# Side chains at the interface of a minibinder and a GntR domain protein

The target was a GntR C-terminal domain-containing protein from a marine sediment metagenome, and its sequence may represent only one domain.

Target sequence: MKTPYDDDIAAMERKSSAVKSFHWEHSMASLKGKRQGWLDAHEKLLPLLRGMLEIARYYGGSDLEDKALEEHLAIIKQVEEVVKGEGTPGPTR

The site was a largely helical surface with many nonpolar side chains, flanked by an acidic loop. An 89-residue minibinder was modelled against it, making contact mainly through its first two helices.

Starting binder sequence: SSLIERVYRYIGRLAYQVFKKVMRKLARKGLAEPSKETQDKIIDFIIDKLSKYLTKKDEKELKKIFKKVFKEKVKKDEENGIDILEEED

Computed backbone of the complex, before any changes:
Amino acid sequence: MKTPYDDDIAAMERKSSAVKSFHWEHSMASLKGKRQGWLDAHEKLLPLLRGMLEIARYYGGSDLEDKALEEHLAIIKQVEEVVKGEGTPGPTR
Amino acid sequence: SSLIERVYRYIGRLAYQVFKKVMRKLARKGLAEPSKETQDKIIDFIIDKLSKYLTKKDEKELKKIFKKVFKEKVKKDEENGIDILEEED
């Protein structure tokens, strides 16, 4: 899975051992923590979307508009693309 | 993230449809009147049903976005002359 922090992490990893310091370790830990938080937040989006759709169908029945369904499918596709990490580096640049 | 906010806003629009349906059922049974307190209770009900997918921080964020979406939708419905309690009668 690709995240907006991957390029920064790779750049930090390319630094020589002579530059790796307390500040490097702190910065790397911060980047990895941000990466993990980003992943955790995005991995829950699909179950959240499915859960809300189930609630809406239960209470709304057949009243949901076709436009709402089309938007739902588009959002699911966008989340799946981000979670799979296919083809897109993060926006950190 | 803009994707998280986009998802939360979309979920908020679905939650507004649920809010209208629940309000109509409660009002027909004489169990509730339209009010900000009743709106907040329905928002909390929906978020509680989703809580297994959310941290406490995410619940607070989602609630803020629901309130914003509901305010926008109520205003739009009022501008269009729509009474949310009469739509299903």

All structures and changes in binding described here were computed, and none was measured. Each variant was made from the running best, initially the starting design, and compared with it.

## The loop after helix 2 and the early turns of helix 1

Thr55Gln lengthened a binder loop residue that only grazed the target's Lys44. Introducing it brought a large decline in predicted binding. The variant could not be placed on the target with confidence. So faint a contact does not explain the loss, although threonine may have helped to shape the loop.

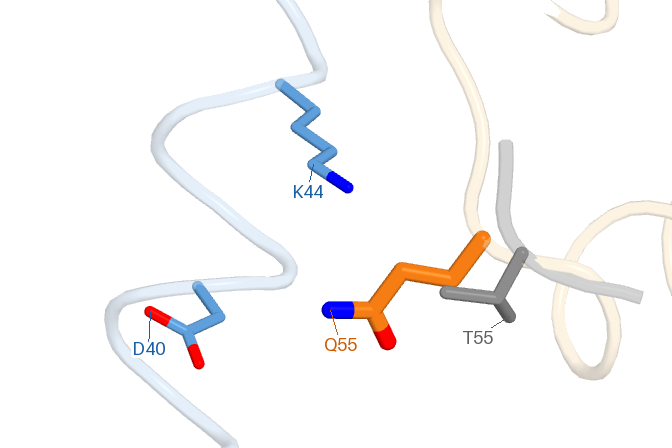
Thr55Gln overlaid on the earlier pose near target Asp40 and Lys44, with the old side chain gray, the new one orange and target residues blue. These views use one predicted model apiece and draw its polar contacts as dashes; the description keeps to bonds found in a majority of the models.

Ile4Val and Tyr10Ala together trimmed helix 1. Binder Ile4 had rested on target His42 and Leu45, while Tyr10 had lain against target Leu49, Glu71, His72 and Ile75, hydrogen bonding to His72. Modeling suggested that, upon these mutations, the binder gained affinity, and the pair was carried forward.

Val4 only brushed target Leu45, and Ala10 only brushed His72 and Ile75. Elsewhere, binder Leu14 gained target Ala68 and His72, and binder Leu3 left target Gln78, Val79 and Val82 for His42. Removing bulk may have let the helix settle differently, though neither mutation can be credited alone.

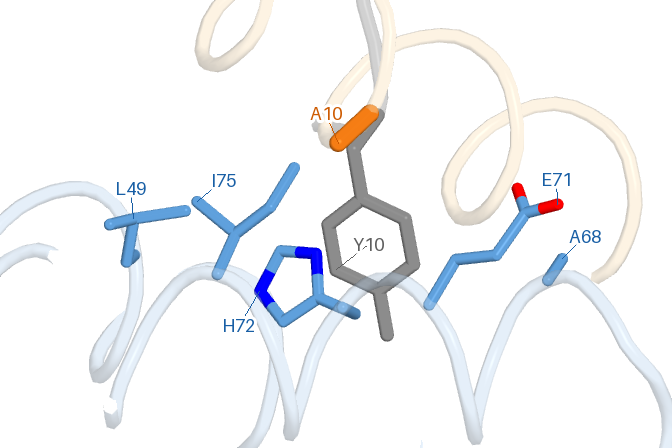
Tyr10Ala beside target Leu49, Ala68, Glu71, His72 and Ile75.

## Around the target's Met52 and Ile55

Gln17Ser and Lys49Ala shortened a side chain on each contacting helix. Binder Gln17 had skimmed target Leu64, Asp66 and Ala68, and binder Lys49 had leaned on target Ile55. In comparison to the running best, this variant showed a large loss of predicted affinity. No reliable pose emerged. Lysine's hydrocarbon stem can cover a nonpolar neighbor, so losing it may have mattered, but the serine could also have been responsible.

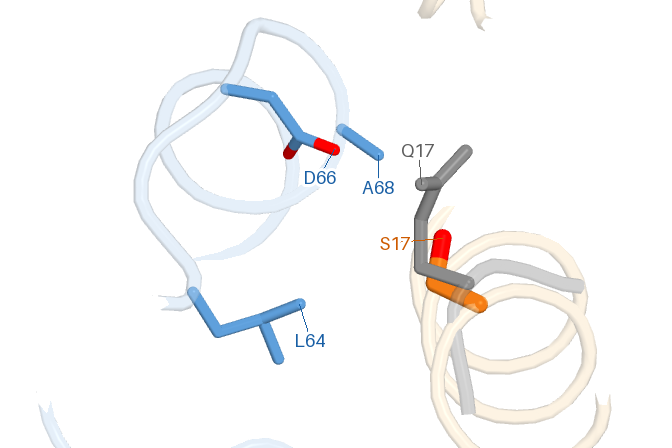
Gln17Ser overlaid on the earlier pose near target Leu64, Asp66 and Ala68.

Leu50Phe changed a helix 2 residue that sat against target Leu48, Gly51, Met52 and Ile55. The binder with this mutation was predicted to be a comparable hit to the running best, and leucine stayed. Phenylalanine met the same partners, suggesting that the patch had room for a ring but offered it nothing extra.

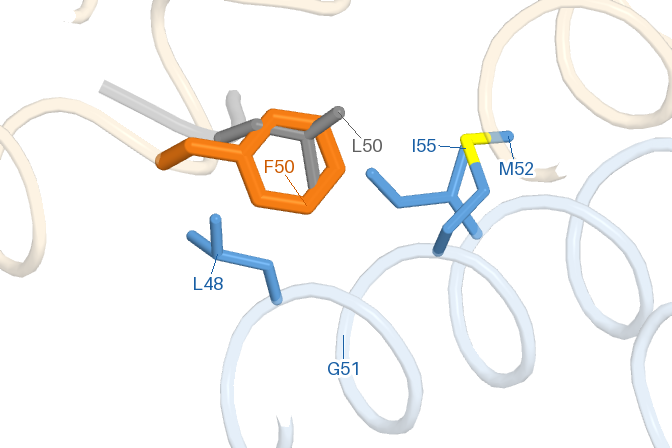
Leu50Phe against target Leu48, Gly51, Met52 and Ile55.

Val18Trp enlarged a helix 1 residue nestled among target Ile55, Ala56 and Tyr59. Following this mutation, the target was expected to be bound far worse than by the running best. The model gave no dependable arrangement of the complex. The indole was probably too large for the space that valine had occupied.

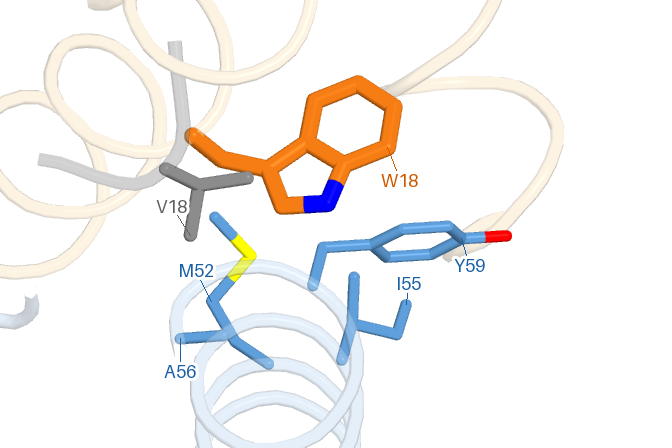
Val18Trp beside target Met52, Ile55, Ala56 and Tyr59.

The Leu14Asn variant was built from the running best, in which binder Leu14 lay among target Met52, Ala56, Ala68, Leu69 and His72. Toward the target, it was predicted to be much the weaker binder. Its placement was uncertain. Asparagine is close to leucine in size, but its amide gives up hydrogen bonds to water on burial, and this largely nonpolar pocket probably could not repay the cost.

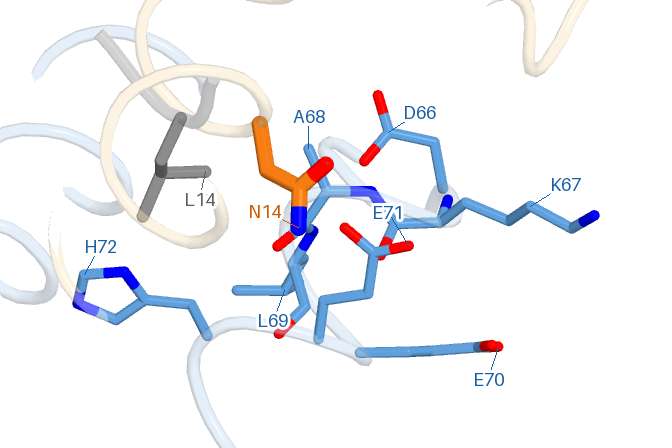
Leu14Asn overlaid on the earlier pose near target Ala68, Leu69 and His72.

Ala15Ser and Leu50Arg added polarity to both helices. Binder Ala15 had touched target Met52, as had Leu50 along with target Leu48, Gly51 and Ile55. Introducing the pair gave a decline in predicted binding.

Ser15 still touched Met52. Arg50 kept Leu48 and Gly51 and formed a salt bridge with target Glu54, but let go of Met52 and Ile55. Binder Tyr8 also lost target Leu48, while binder Val18 gained Met52. An exposed salt bridge may have been poor compensation for nonpolar packing, although the serine's share is unknown.

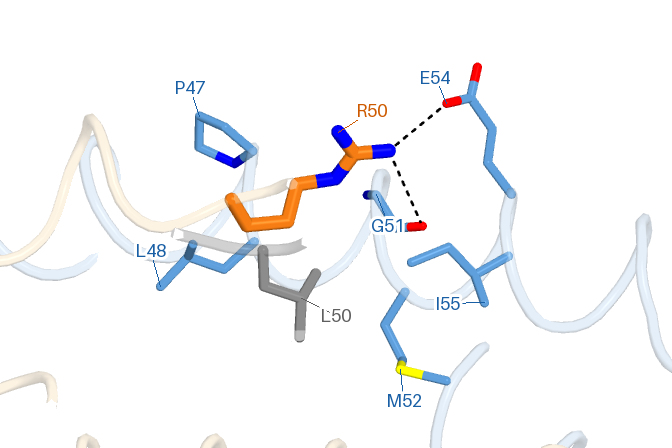
Leu50Arg near target Leu48, Gly51, Met52, Glu54 and Ile55.

## Along helix 1 toward the acidic loop

Leu3Arg and Lys21Leu altered opposite ends of the contact along helix 1. Binder Leu3 had rested on target His42, and Lys21 had touched target Gly60 and formed a salt bridge with Asp63. Modeling suggested that the binder lost a great deal of affinity. The pose moved, and neither new side chain held a steady contact with the target. Both ends may have helped to position the helix, but their effects could not be separated.

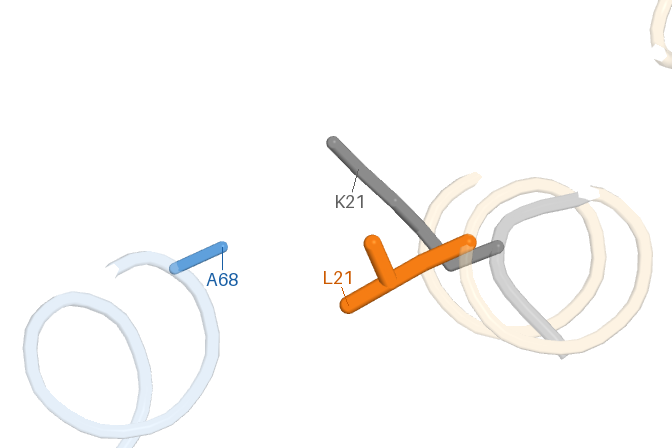
Lys21Leu near target Ala68, with the old binder overlaid on the new pose.

Leu14Glu placed a carboxylate where the binder's leucine had filled the pocket between target Met52 and Leu69. In comparison to the running best, this variant showed a steep loss of predicted affinity. No trustworthy pose was found. As with asparagine, the likely cause was burial of a strongly polar group, here with a charge as well.

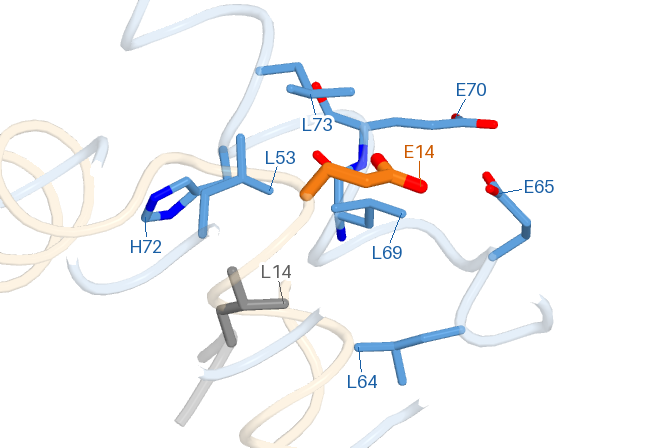
Leu14Glu overlaid on the earlier pose near target Leu53, Leu64, Leu69 and His72.

Lys21Arg and Lys49Ser replaced the binder lysines that met target Gly60 and Asp63, and target Ile55, respectively. The binder with both was predicted to be a far weaker hit than the running best. It had no well-defined position on the target. Arginine preserved the charge, which casts some suspicion on shortening Lys49, a feature shared with the Lys49Ala variant. Neither lysine, however, was ever changed alone.

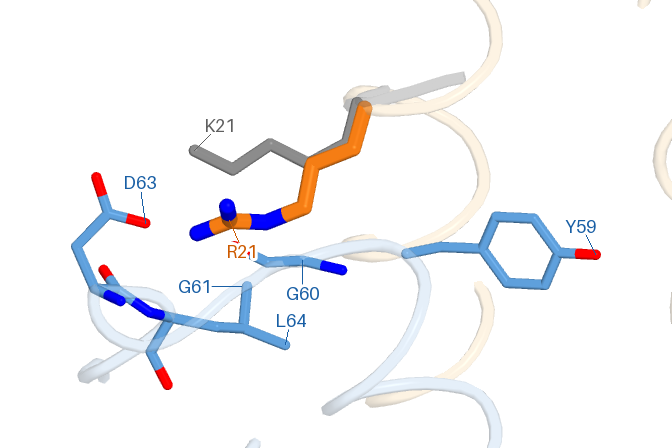
Lys21Arg overlaid on the earlier pose near target Tyr59, Gly60, Asp63 and Leu64.

Ala10Tyr restored the binder's original tyrosine where alanine grazed target His72 and Ile75, while Val18Tyr replaced the valine beside target Ile55, Ala56 and Tyr59. Following these mutations, the target was expected to be bound much worse than by the running best. The complex could not be modelled confidently. Crowding at position 18 would agree with the tryptophan result, though restoring Tyr10 may also have contributed.

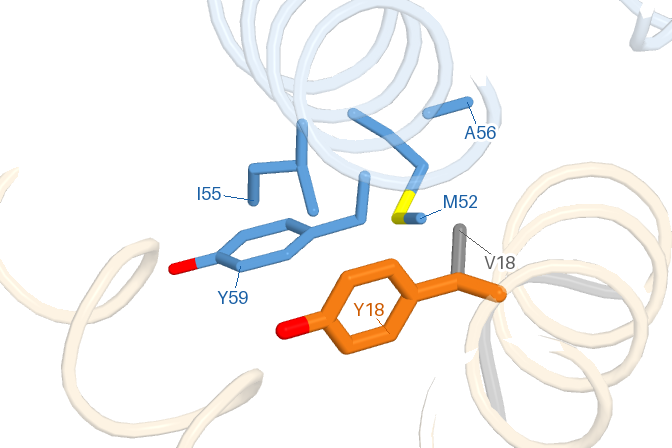
Val18Tyr overlaid on the earlier pose near target Met52, Ile55, Ala56 and Tyr59.

## The target surface from Leu48 to Tyr59

The Ala15Ile variant was built from the running best, where the binder's alanine methyl touched target Met52. It was predicted to be by far the weaker binder. No convincing pose remained. The gap here was probably too narrow for a branched side chain, consistent with the much smaller serine having kept the contact.

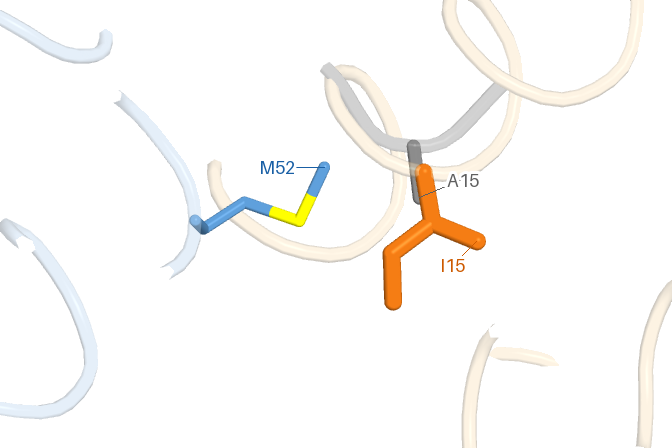
Ala15Ile overlaid on the earlier pose beside target Met52.

Phe45Thr removed a ring on binder helix 2 that had lain against target Tyr59. Introducing it produced a large decline in predicted binding. The variant's position on the target was unresolved. Threonine was probably too short to cover the tyrosine, and it also favors helices less.

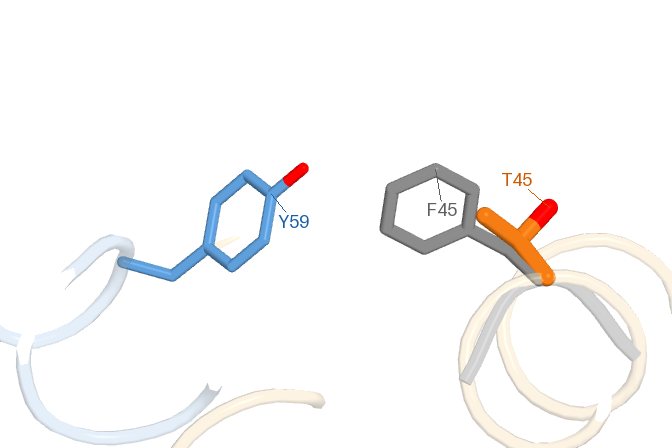
Phe45Thr overlaid on the earlier pose beside target Tyr59.

Leu14Tyr and Phe45His changed both the binder leucine in the pocket between target Met52 and Leu69 and the ring against target Tyr59. Modeling suggested that the binder retained about the same affinity, so the running best stood.

Tyr14 kept leucine's partners and added target Leu53, His45 hydrogen bonded to Tyr59, and binder Gln17 settled against target Ala68. Unlike asparagine or glutamate, tyrosine offered the pocket a broad nonpolar surface, and unlike threonine, histidine still reached Tyr59. Both seemed tolerated, though a gain from one could have masked a loss from the other.

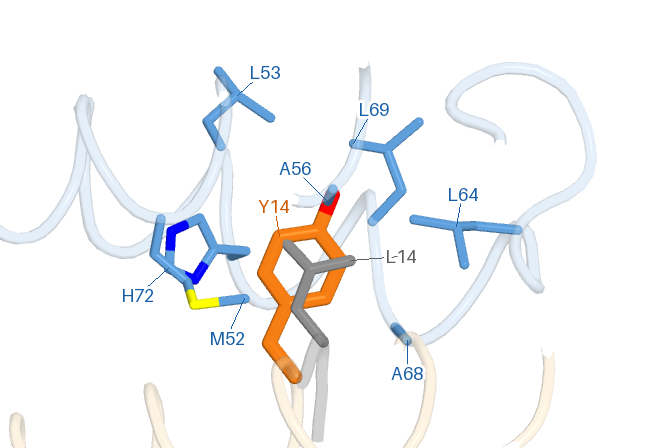
Leu14Tyr among target Met52, Leu53, Ala56, Ala68, Leu69 and His72.

Ile11Met changed a helix 1 residue that contacted target Leu48, Leu49, Met52 and His72. In comparison to the running best, this variant showed a gain in predicted affinity, and it became the new running best.

Met11 gave up Leu49 but kept the other partners. Meanwhile binder Lys21 gained target Leu64, and binder Ile46 gained target Ile55. The flexible, unbranched methionine may have allowed both helices to seat more closely, so the benefit may have arisen away from the mutation itself.

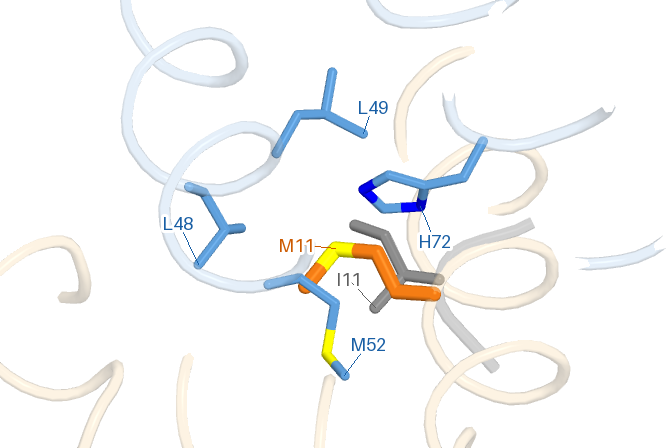
Ile11Met among target Leu48, Leu49, Met52 and His72.

## The rim of the interface

Lys25Val changed a helix 1 residue with no lasting target contact, and Leu54Trp enlarged a binder loop residue resting on target Leu48. The binder with this pair was predicted to be a much weaker hit than the running best. Its pose was unreliable. Tryptophan may have crowded Leu48, or valine may have destabilized the helix.

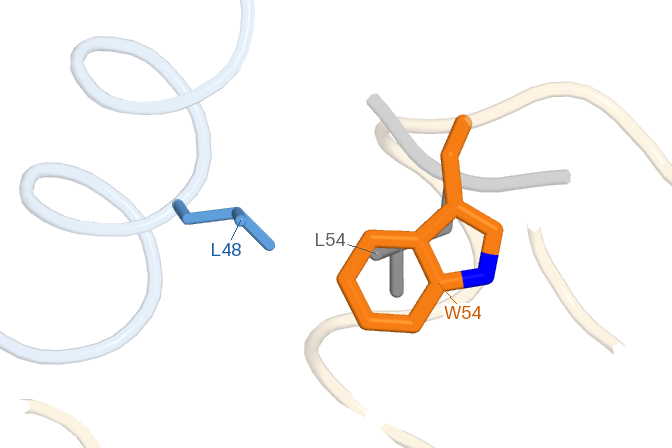
Leu54Trp beside target Leu48.

Gln17Lys replaced a binder glutamine that by now touched and hydrogen bonded to target Glu65, and Lys68Glu reversed a charge on binder helix 3 that made no steady target contact. Following these mutations, the target was expected to be bound about as well as by the running best, and neither was kept. Lys17 lay against target Asp66 and formed a salt bridge with it, while Glu68 stayed out of contact. One polar interaction had apparently been traded for another of similar worth.

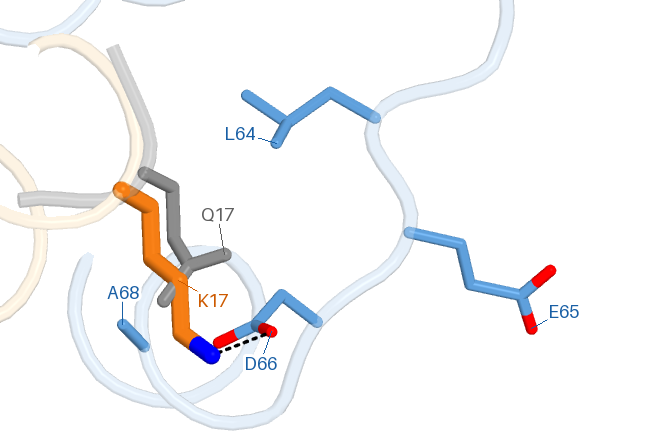
Gln17Lys near target Leu64, Glu65, Asp66 and Ala68.

## What the target wants from a binder

The best design overall carried Ile4Val, Tyr10Ala and Ile11Met. Its modelled interface was confident, and its predicted binding was far better than that of the starting design.

Final binder sequence: SSLVERVYRAMGRLAYQVFKKVMRKLARKGLAEPSKETQDKIIDFIIDKLSKYLTKKDEKELKKIFKKVFKEKVKKDEENGIDILEEED

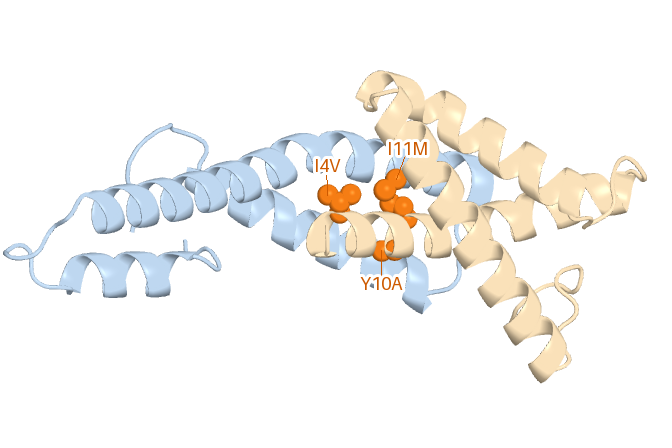
The final complex, with the target pale blue, the binder pale orange and the side chains that differ from the start as orange spheres.

The predictions favored a closely fitted nonpolar core around target Leu48, Met52 and Ile55. On binder helix 1, that meant methionine at position 11, leucine or perhaps tyrosine at 14, and small residues at 15 and 18. Valine at 4 and alanine at 10 were favored as a pair. On helix 2, position 50 accepted leucine or phenylalanine, and position 45 seemed to need a ring that could reach target Tyr59.

At the rim, the favored design paired binder Arg13 with target Glu71, Gln17 with Glu65, and Lys21 with Asp63, and laid binder Lys49 over target Ile55. The evidence for keeping these lysines came only from paired mutations.

The predictions argued against small polar or charged groups at binder position 14, bulk at 15 or 18, and threonine at 45. They also disfavored replacing Thr55 with glutamine, despite its faint contact. Variants that made a new salt bridge brought no predicted gain, whereas both improvements came with adjusted packing along helix 1.